Scientist: The surface this nanobody covers, on a polyketide cyclase from Streptomycetaceae, is a helix with its neighboring loops and strands, where acidic side chains lie among leucines and prolines.

The target is: MPTLSVIAAIDVPAARIWEAVGDFEDPSAWHPWPVDEHTGDERRLRTPDGTTVRERLVEHDAAGHSYRYRALDGLPLSGRLALESIAGGTMCLVVWSVRFESAPAEQLPLLRELEHAVLRPGLRSLREAFG

The starting binder is: EVQLVESGGGLVQAGGSLRLSCAASGSISRIILMGWYRQAPGKQRVVVASIASDGSTYYSNSVKGRFTISRDNAKNTVYLQMNSLKPEDTAVYYCWLYNSSLRRYWGQGTQVTVSS

In silico complex, binder last:
């Protein structure tokens, strides 16, 4: 199962970043796809062509600063956002990962598109908001 | 909406060649990946080849070395050059693409028949 992970280091404690990213249902401050609507465990994101993708929360660990989710339509993807404290708690690594549930080799370039269009811009937005 | 139109199918003798084309039209966001699947009678649809916008390619083992996929990004068109055709290549060939929203579209299919 190929997994794509993007990492950003931010010069603030993980708890500070968690205030911005820990709300799975509304990532509008940093996710490059606008939030169309959300409930407690689902979010609906608008893609570039105007259609939507729904994602459902699978696990949420507020004390550990992480959550996992999966796509309900479109590509069969699962994702994880996790924060790791470093530098004695003064800095945070933000790790955003996605994986195909099944990954036919002919579709692997789609992970590269997710990296460049979603994951890296999203983490860049977080870094800019705290830097 | 996106429409995919395949062409170039037909009847050919074993050992011969065909070139399939597939043009995408309609309300098209940026195309990330285009490719071909095929479905033989009574069998499941299986991958043939794909090509990404940066030119990187994938081929199934059954066609590697005999088929070449290419694309013309300006025309939103993908091509499949099929050489050294075998009766086992007989199938309906379906074009597909993924756009920048990671949404997939299918063509209607074009019949390729390879006689022995």
């Amino acid at each position: 199962m190929p997994t794509l992970s993007v990492i950003a280091a931010i010069d603030v404690p993980a708890a500070r970043i968690w205030e911005a990213v820990g709300d799975f249902e509304d990532p509008s401050a940093w996710h490059p796809w606008p939030v169309d609507e959300h409930t407690g465990d689902e979010r609906r994101l608008r893609t570039p062509d105007g259609t939507t993708v729904r994602e459902r929360l699978v696990e949420h660990d507020a004390a550990g600063h992480s959550y996992r989710y999966r796509a309900l339509d479109g590509l069969p993807l699962s994702g994880r956002l996790a924060l790791e404290s470093i530098a004695g708690g003064t800095m945070c690594l933000v790790v955003w990962s996605v994986r195909f549930e099944s990954a036919p080799a002919e579709q692997l370039p789609l992970l590269r598109e997710l990296e460049h269009a979603v994951l890296r811009p999203g983490l860049r937005s977080l870094r800019e908001a705290f830097g | 909406e996106v429409q995919l139109v395949e062409s170039g199918g037909g009847l050919v003798q074993a050992g011969g060649s065909l070139r399939l084309s597939c043009a995408a039209s309609g309300s098209i966001s940026r195309i990330i990946l285009m490719g071909w699947y095929r479905q033989a009678p009574g069998k499941q649809r299986v991958v043939v080849a794909s090509i990404a916008s940066d030119g990187s390619t994938y081929y199934s083992n059954s066609v590697k070395g005999r088929f070449t996929i290419s694309r013309d990004n300006a025309k939103n068109t993908v091509y499949l050059q099929m050489n050294s055709l075998k009766p086992e290549d007989t199938a309906v060939y379906y074009c597909w693409l993924y756009n920048s929203s990671l949404r997939r579209y299918w063509g209607q299919g074009t019949q390729v028949t390879v006689s022995s």

Colleague: Every structure and every verdict on binding here comes from prediction; none is measured. Numbering runs sequentially along each chain and follows no antibody scheme.

Scientist: Round one is Ser100Thr in the binder's CDR3. The serine only grazes target Pro48 and Glu113. What does an added methyl do?

Colleague: Predicted binding is weaker, so the starting design remains the parent sequence, the one we build on. The variant has no reliable placement on the target, and the serine's faint contacts don't explain why.

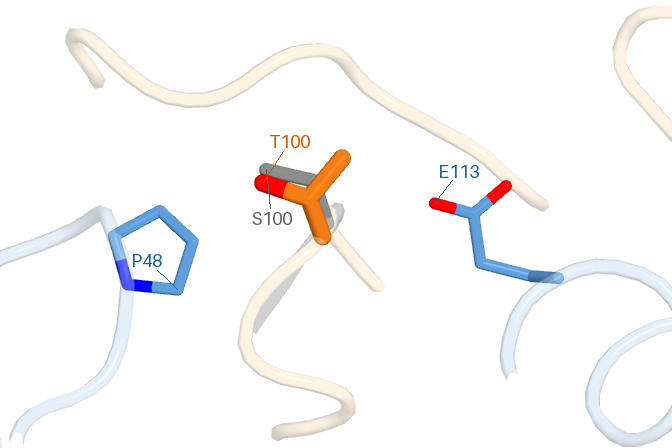
Ser100Thr beside target Pro48 and Glu113, with the old side chain gray, the new one orange and target residues blue. Only one of the repeated predictions is pictured each time, with dashes for its possible hydrogen bonds; the text goes by what most predictions agree on, which may be fewer bonds.

Scientist: What about Arg30Ser in CDR1? That arginine forms a salt bridge with Glu113 on the target's helix.

Colleague: The predicted effect is negative, and the substitution is dropped. No dependable binding mode emerges, which suggests that the starting design relies on that charge pair.

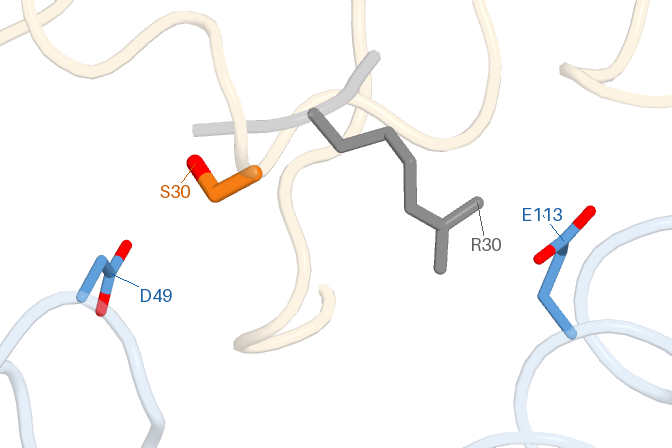
Arg30Ser with target Asp49 and Glu113.

Scientist: Next is Ser29Arg+Arg30Ser+Ile32Phe, all in CDR1. Ser29 brushes target Asp49, Arg30 has its salt bridge, and Ile32 rests against target Leu110 and Glu113.

Colleague: This is predicted to be advantageous and becomes the parent sequence. Arg29 and Ser30 both lie against target Pro48 and hydrogen-bond through their backbones to Asp49. Phe32 keeps the isoleucine's partners and reaches target Ala117, while binder Ser53 gains hydrogen bonds to Glu113. These gains may offset the lost salt bridge, but no single substitution can take the credit.

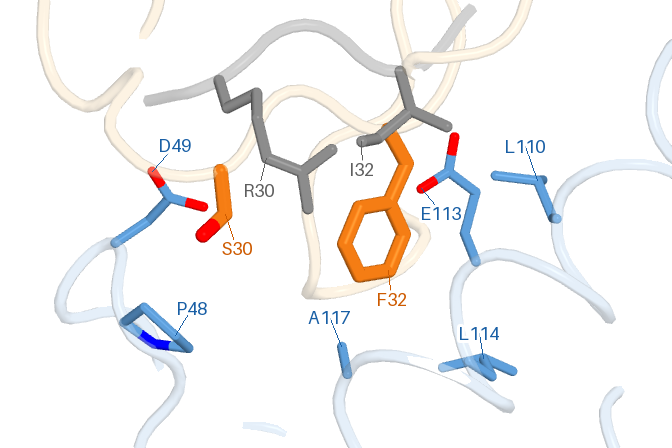
Ile32Phe and Arg30Ser with target Pro48, Asp49, Leu110, Glu113 and Ala117.

Scientist: In CDR3, Leu102 sits among target Leu77, Phe100, Leu110 and Leu114, with a backbone hydrogen bond to Leu75. How does Leu102Phe fare?

Colleague: It is computed to be unfavorable, so leucine stays. The ring meets target Trp33, Leu75, Leu110, Glu113 and Leu114, but loses Leu77, Phe100 and the backbone bond. Leucine's shape probably suits this hydrophobic pocket better than a broad, rigid ring.

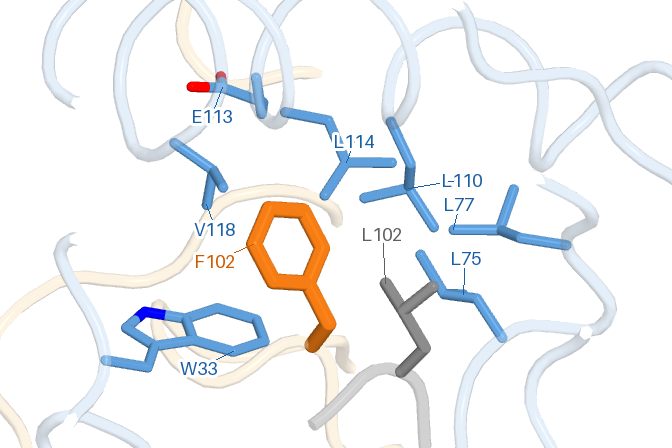
Leu102Phe among target Trp33, Leu75, Leu77, Leu110 and Leu114.

Scientist: And Phe32Asp+Ala52Glu+Ser53Asn? Phe32 covers target Leu110, Glu113 and Ala117. In CDR2, Ala52 skims target Pro109 and Glu113, and Ser53 hydrogen-bonds to Glu113.

Colleague: Predicted binding is far weaker, and the parent sequence stands. The variant cannot be placed with confidence. Two new carboxylates near Glu113 plausibly repel it, and the aromatic packing is gone too, though these effects can't be separated.

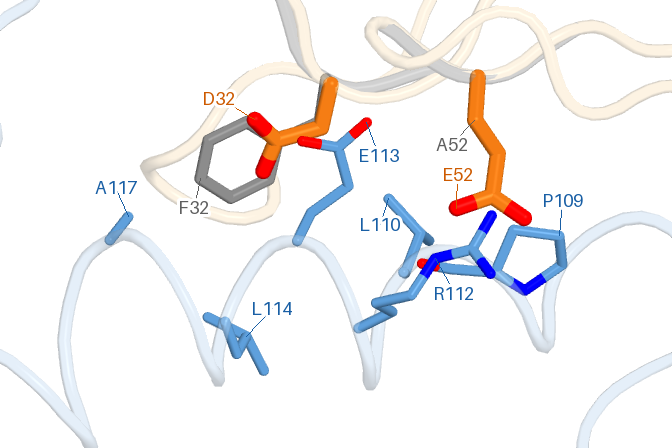
Phe32Asp and Ala52Glu, laid onto the earlier design's pose, near target Pro109, Leu110, Glu113 and Ala117.

Scientist: Arg103Lys keeps a positive charge in CDR3. The arginine forms a salt bridge with target Asp73 and hydrogen-bonds to the backbone of target Thr52.

Colleague: It is predicted to be damaging, so arginine is retained. Lysine makes only glancing contact with Thr52 and loses the salt bridge. Arginine's longer, forked side chain may span two partners in a way a single amine cannot.

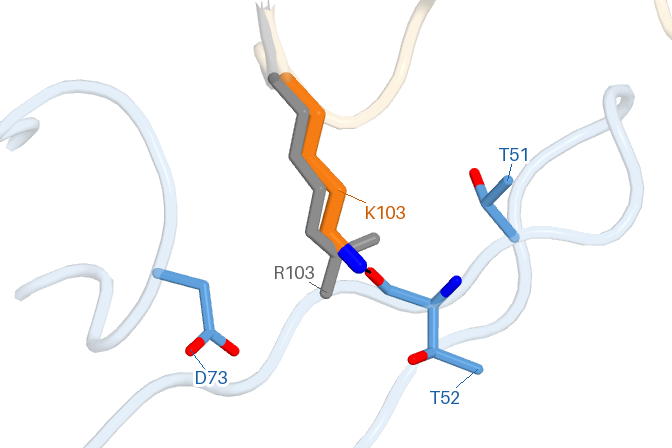
Arg103Lys with target Thr51, Thr52 and Asp73.

Scientist: Binder Leu33, in CDR1, nestles against target Gln107, Pro109 and Leu110. What happens with Leu33Trp?

Colleague: The predicted effect is strongly negative, and leucine stays. No credible complex forms in the model, perhaps because the indole is too bulky for the space at the start of the helix.

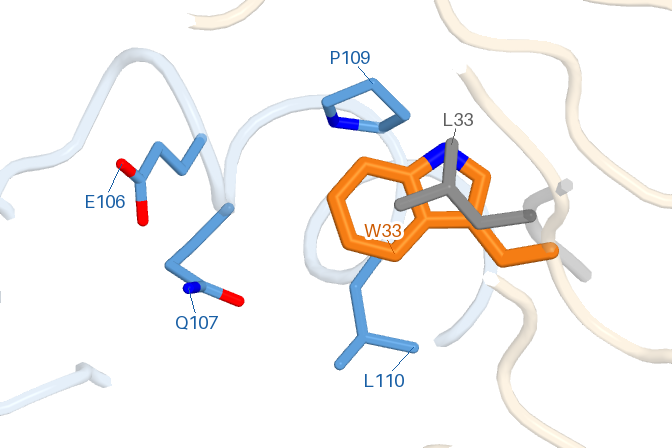
Leu33Trp with target Glu106, Gln107, Pro109 and Leu110.

Scientist: Now Tyr58Leu+Tyr98Asp+Arg104Ala. Tyr58 in CDR2 lies on target Ala105 and Glu106. In CDR3, Tyr98 contacts target Leu75, Gln107 and Leu110 and hydrogen-bonds to Gln107, which Arg104 just reaches.

Colleague: The set is computed to be highly unfavorable and is discarded. It yields no trustworthy pose. I suspect the aspartate, which puts a charge where a ring lay against leucines, but this round doesn't isolate it.

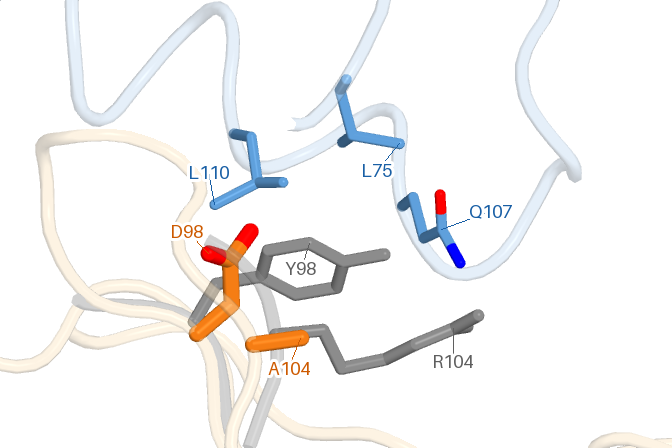
Tyr98Asp and Arg104Ala, laid onto the earlier design's pose, with target Leu75, Gln107 and Leu110.

Scientist: What about Tyr58Asp alone, replacing the ring that lies on target Ala105 and Glu106?

Colleague: Predicted binding is stronger, giving a new parent sequence. Asp58 itself hardly touches the target, only skimming Pro109. Binder Leu33 gains contact with Glu106 and framework Val47 shifts from Glu106 to Ala105, while binder Ser50 loses its hydrogen bond and Phe32 leaves target Leu110. The binder may settle a little differently, but the contacts don't clearly explain the gain.

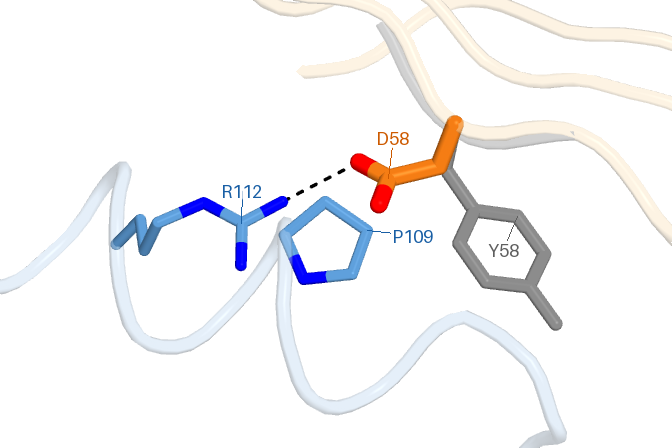
Tyr58Asp, with the old binder laid onto the new pose, near target Pro109 and Arg112.

Scientist: Then comes Arg29Thr+Asp58Asn+Ser100Gly. Arg29 now leans on target Asp49, and Asp58 skims Pro109. Ser100 sits against target Pro48 and hydrogen-bonds to the Asp49 backbone.

Colleague: That is predicted to be very damaging, and none of it is kept. Thr29 engages Pro48 and Asp49, Asn58 still skims Pro109, and Gly100 offers only a backbone hydrogen bond to Asp49. Losing the serine side chain may matter, although three things change together.

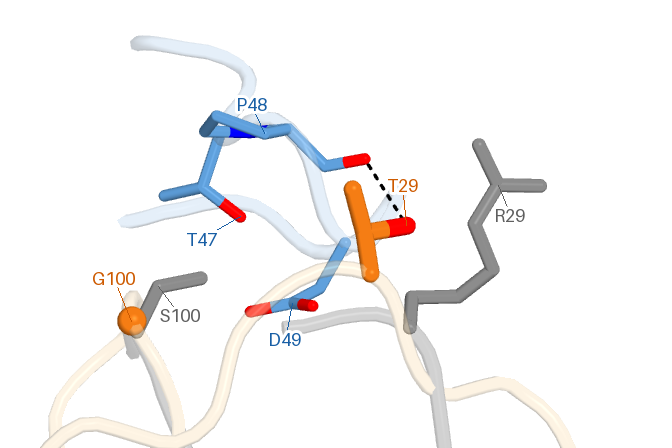
Ser100Gly and Arg29Thr with target Thr47, Pro48 and Asp49.

Scientist: How about Leu33Val+Ser53Thr+Ser100Ile? Leu33 contacts target Glu106, Pro109 and Leu110, and its backbone hydrogen-bonds to Glu113. Ser53 also bonds to Glu113, and Ser100 holds Pro48 and Asp49.

Colleague: Predicted binding is much weaker, so the parent sequence is unchanged. Thr53 preserves the serine's bonds, but Val33 loses Glu106 and the backbone bond. Ile100 touches target Trp33, Thr47, Pro48 and Asp49 without hydrogen bonding. The added hydrophobic contact apparently fails to repay those losses.

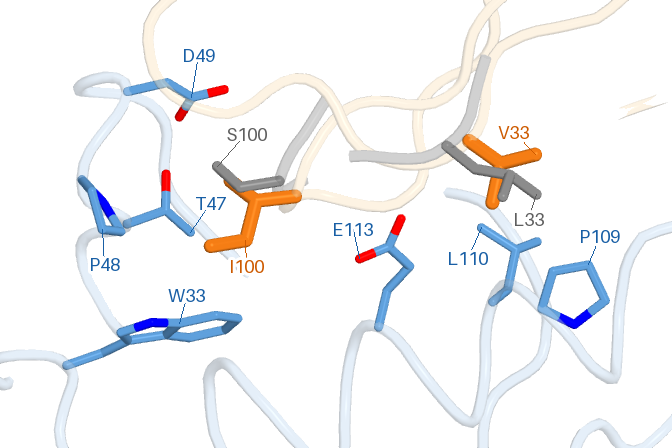
Ser100Ile and Leu33Val with target Trp33, Thr47, Pro48, Asp49, Pro109, Leu110 and Glu113.

Scientist: The next round is Ala52Asn+Ser53Asn+Ser101Tyr. Binder Ala52 grazes target Glu113, Ser53 bonds to it, and Ser101 in CDR3 hydrogen-bonds to target Thr47, Asp49 and Thr51.

Colleague: The predicted effect is large and negative, and the set is dropped. Asn52 only brushes target Pro109, and Asn53 has no steady partner. Tyr101 trades the hydrogen bonds for packing against target Trp33 and Thr47 through Asp49, while CDR1 loses packing on that loop. Small hydroxyl side chains probably fit these polar sites better, though neither serine is tested alone.

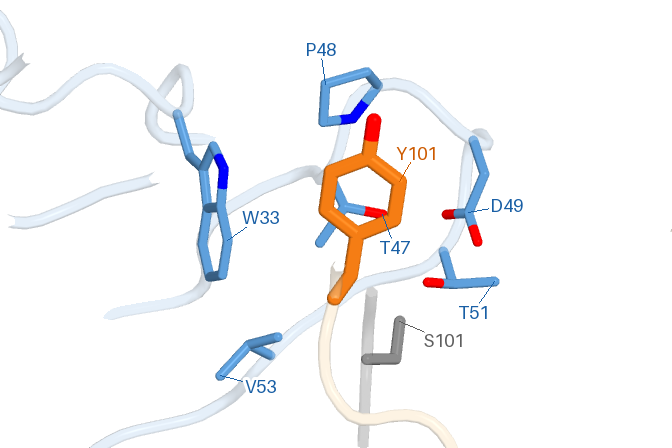
Ser101Tyr with target Trp33, Thr47, Pro48, Asp49 and Thr51.

Scientist: And Ser100Gly by itself, removing the side chain that meets target Pro48 and the Asp49 backbone?

Colleague: It is computed to be strongly unfavorable and is not carried forward. Glycine bonds to Asp49 through its backbone but loses Pro48, and binder Ser30 loses its packing there too. A more flexible CDR3 may hold this loop poorly. This substitution alone could account for the earlier result with Arg29Thr+Asp58Asn+Ser100Gly.

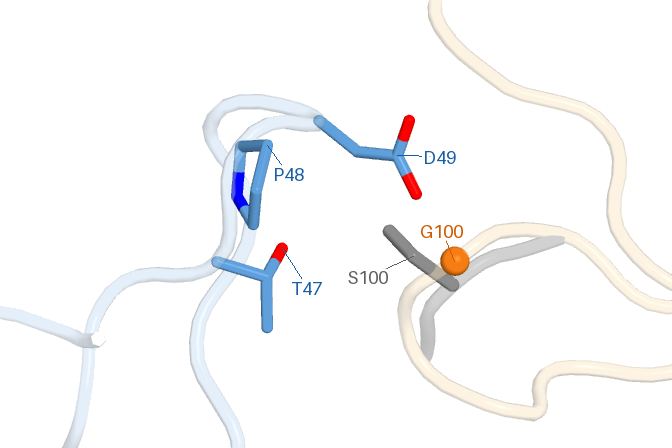
Ser100Gly with target Thr47, Pro48 and Asp49.

Scientist: Ser100Thr comes up again, now in a parent sequence whose serine rests on target Pro48 and bonds to the Asp49 backbone. What is the prediction?

Colleague: The predicted effect is positive, and Thr100 joins the parent sequence. It keeps both interactions and adds a hydrogen bond to target Thr47. The same substitution is unfavorable in the starting design, so the intervening changes presumably seat this position where threonine can be useful.

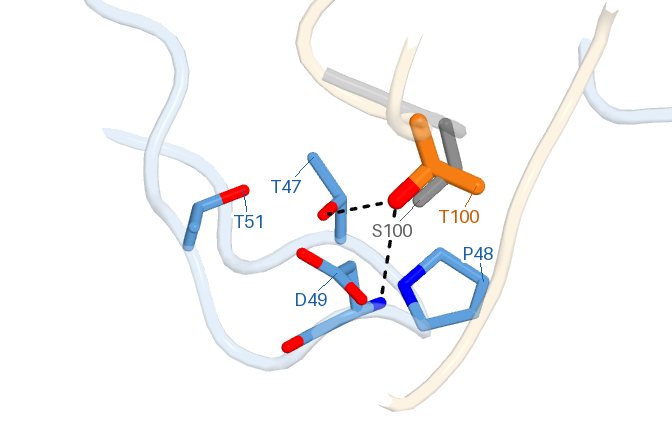
Ser100Thr with target Thr47, Pro48, Asp49 and Thr51.

Scientist: What of Leu33Pro? The leucine still lies against target Glu106, Pro109 and Leu110, with its backbone bonded to Glu113.

Colleague: It is predicted to be severely damaging, so leucine remains. Proline touches Pro109, Leu110 and Glu113 but loses Glu106 and the hydrogen bond. It has no amide hydrogen to donate and restricts the backbone, both likely costs.

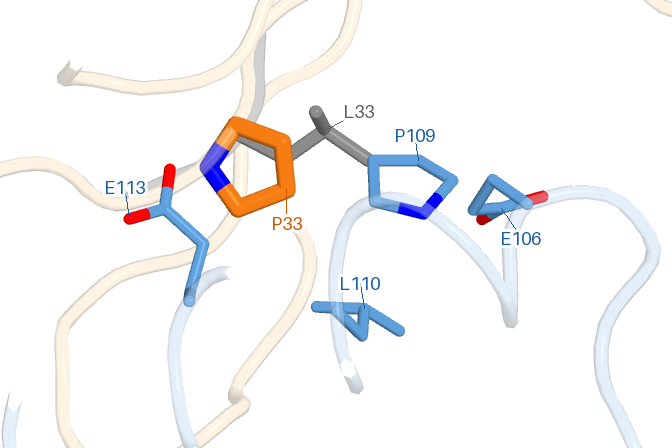
Leu33Pro with target Glu106, Pro109, Leu110 and Glu113.

Scientist: Next, Arg103Ile. In this parent sequence, the arginine has only light contact with target Thr52 and Asp73.

Colleague: Predicted binding is weaker, and arginine stays. Isoleucine merely brushes target Gly74. Such faint contacts explain little, but since lysine is also unfavorable, arginine's reach and charge together may help near Asp73.

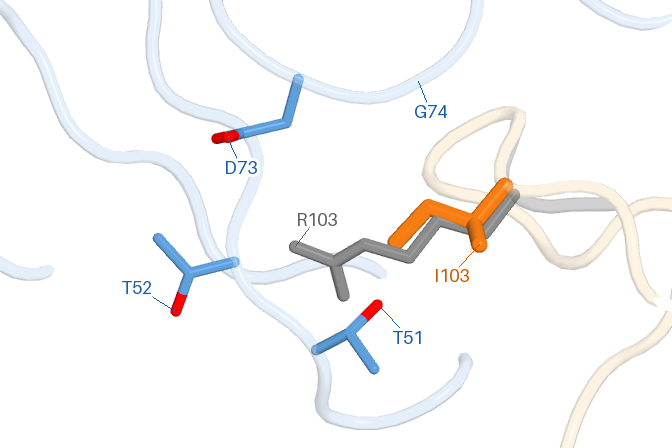
Arg103Ile with target Thr51, Thr52, Asp73 and Gly74.

Scientist: Consider Ser30Lys+Tyr98Leu+Thr100Asn. Ser30 and Thr100 both engage target Pro48 and Asp49, and Thr100 also bonds to Thr47. Tyr98 lies against target Leu75, Glu106 and Leu110, now hydrogen-bonding to Glu106.

Colleague: The combination is computed to be very unfavorable, leaving the parent sequence as it is. No convincing pose appears. Disturbing the Asp49 loop and the Glu106 region at once may be too much, but the blame can't be assigned.

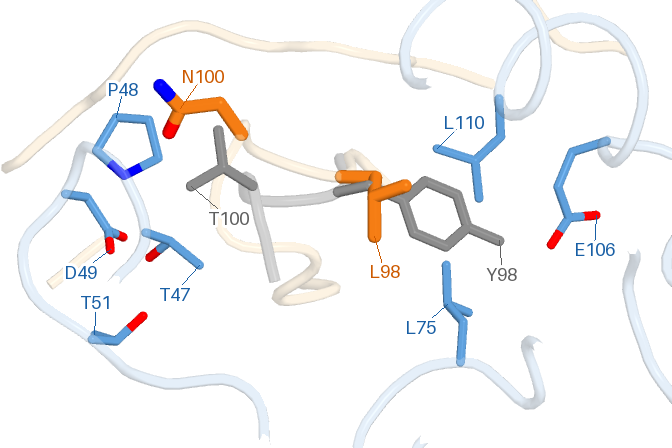
Tyr98Leu and Thr100Asn with target Thr47, Pro48, Asp49, Leu75, Glu106 and Leu110.

Scientist: And Leu33Ile? It puts an isomer where leucine meets target Glu106, Pro109 and Leu110 and makes its backbone bond to Glu113.

Colleague: Predicted binding is far weaker, and leucine is kept. Isoleucine contacts Glu106, Leu110 and Glu113 but loses Pro109 and the backbone bond. Valine and proline lose that bond too, which suggests that leucine's particular shape positions the main chain.

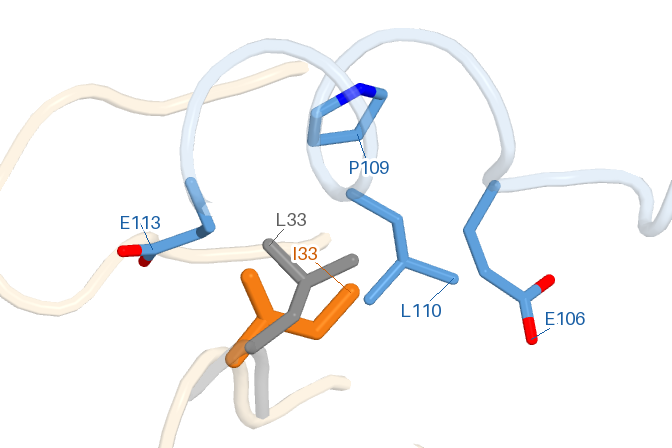
Leu33Ile with target Glu106, Pro109, Leu110 and Glu113.

Scientist: Which design comes out best overall?

Colleague: The one carrying Ser29Arg+Arg30Ser+Ile32Phe+Tyr58Asp+Ser100Thr. Its predicted binding is far stronger than the starting design's, and its interface is modelled with confidence.

Its sequence is: EVQLVESGGGLVQAGGSLRLSCAASGSIRSIFLMGWYRQAPGKQRVVVASIASDGSTDYSNSVKGRFTISRDNAKNTVYLQMNSLKPEDTAVYYCWLYNTSLRRYWGQGTQVTVSS

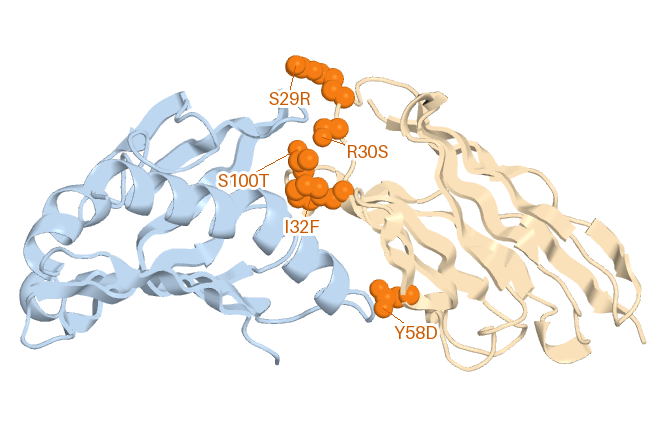
The whole final complex, with the target pale blue, the binder pale orange and side chains that differ from the start as orange spheres.

Scientist: So what does this target want from a binder?

Colleague: Along target Thr47 to Thr51, the predictions favor small hydroxyl side chains: binder Ser30, Thr100 and Ser101. Context matters, since Ser30 is favored only alongside Arg29 and Phe32, and Thr100 only in the later parent sequence.

On the helix, they favor closely fitted hydrophobic residues, Phe32, Leu33 and Leu102, with Ser53 and the Leu33 backbone hydrogen-bonding to target Glu113. Binder Tyr37, Trp96, Tyr98 and Arg104 surround target Glu106, though none is tested alone. At the edges, arginine is preferred at binder position 103, and aspartate over tyrosine at 58.

The predictions argue against reshaping binder Leu33, even to isoleucine, and against glycine at 100 or phenylalanine at 102. Less certainly, because the evidence comes from combined substitutions, they disfavor acidic residues facing the helix at 32, 52 or 98, and bulky replacements for the small hydrogen-bonding side chains.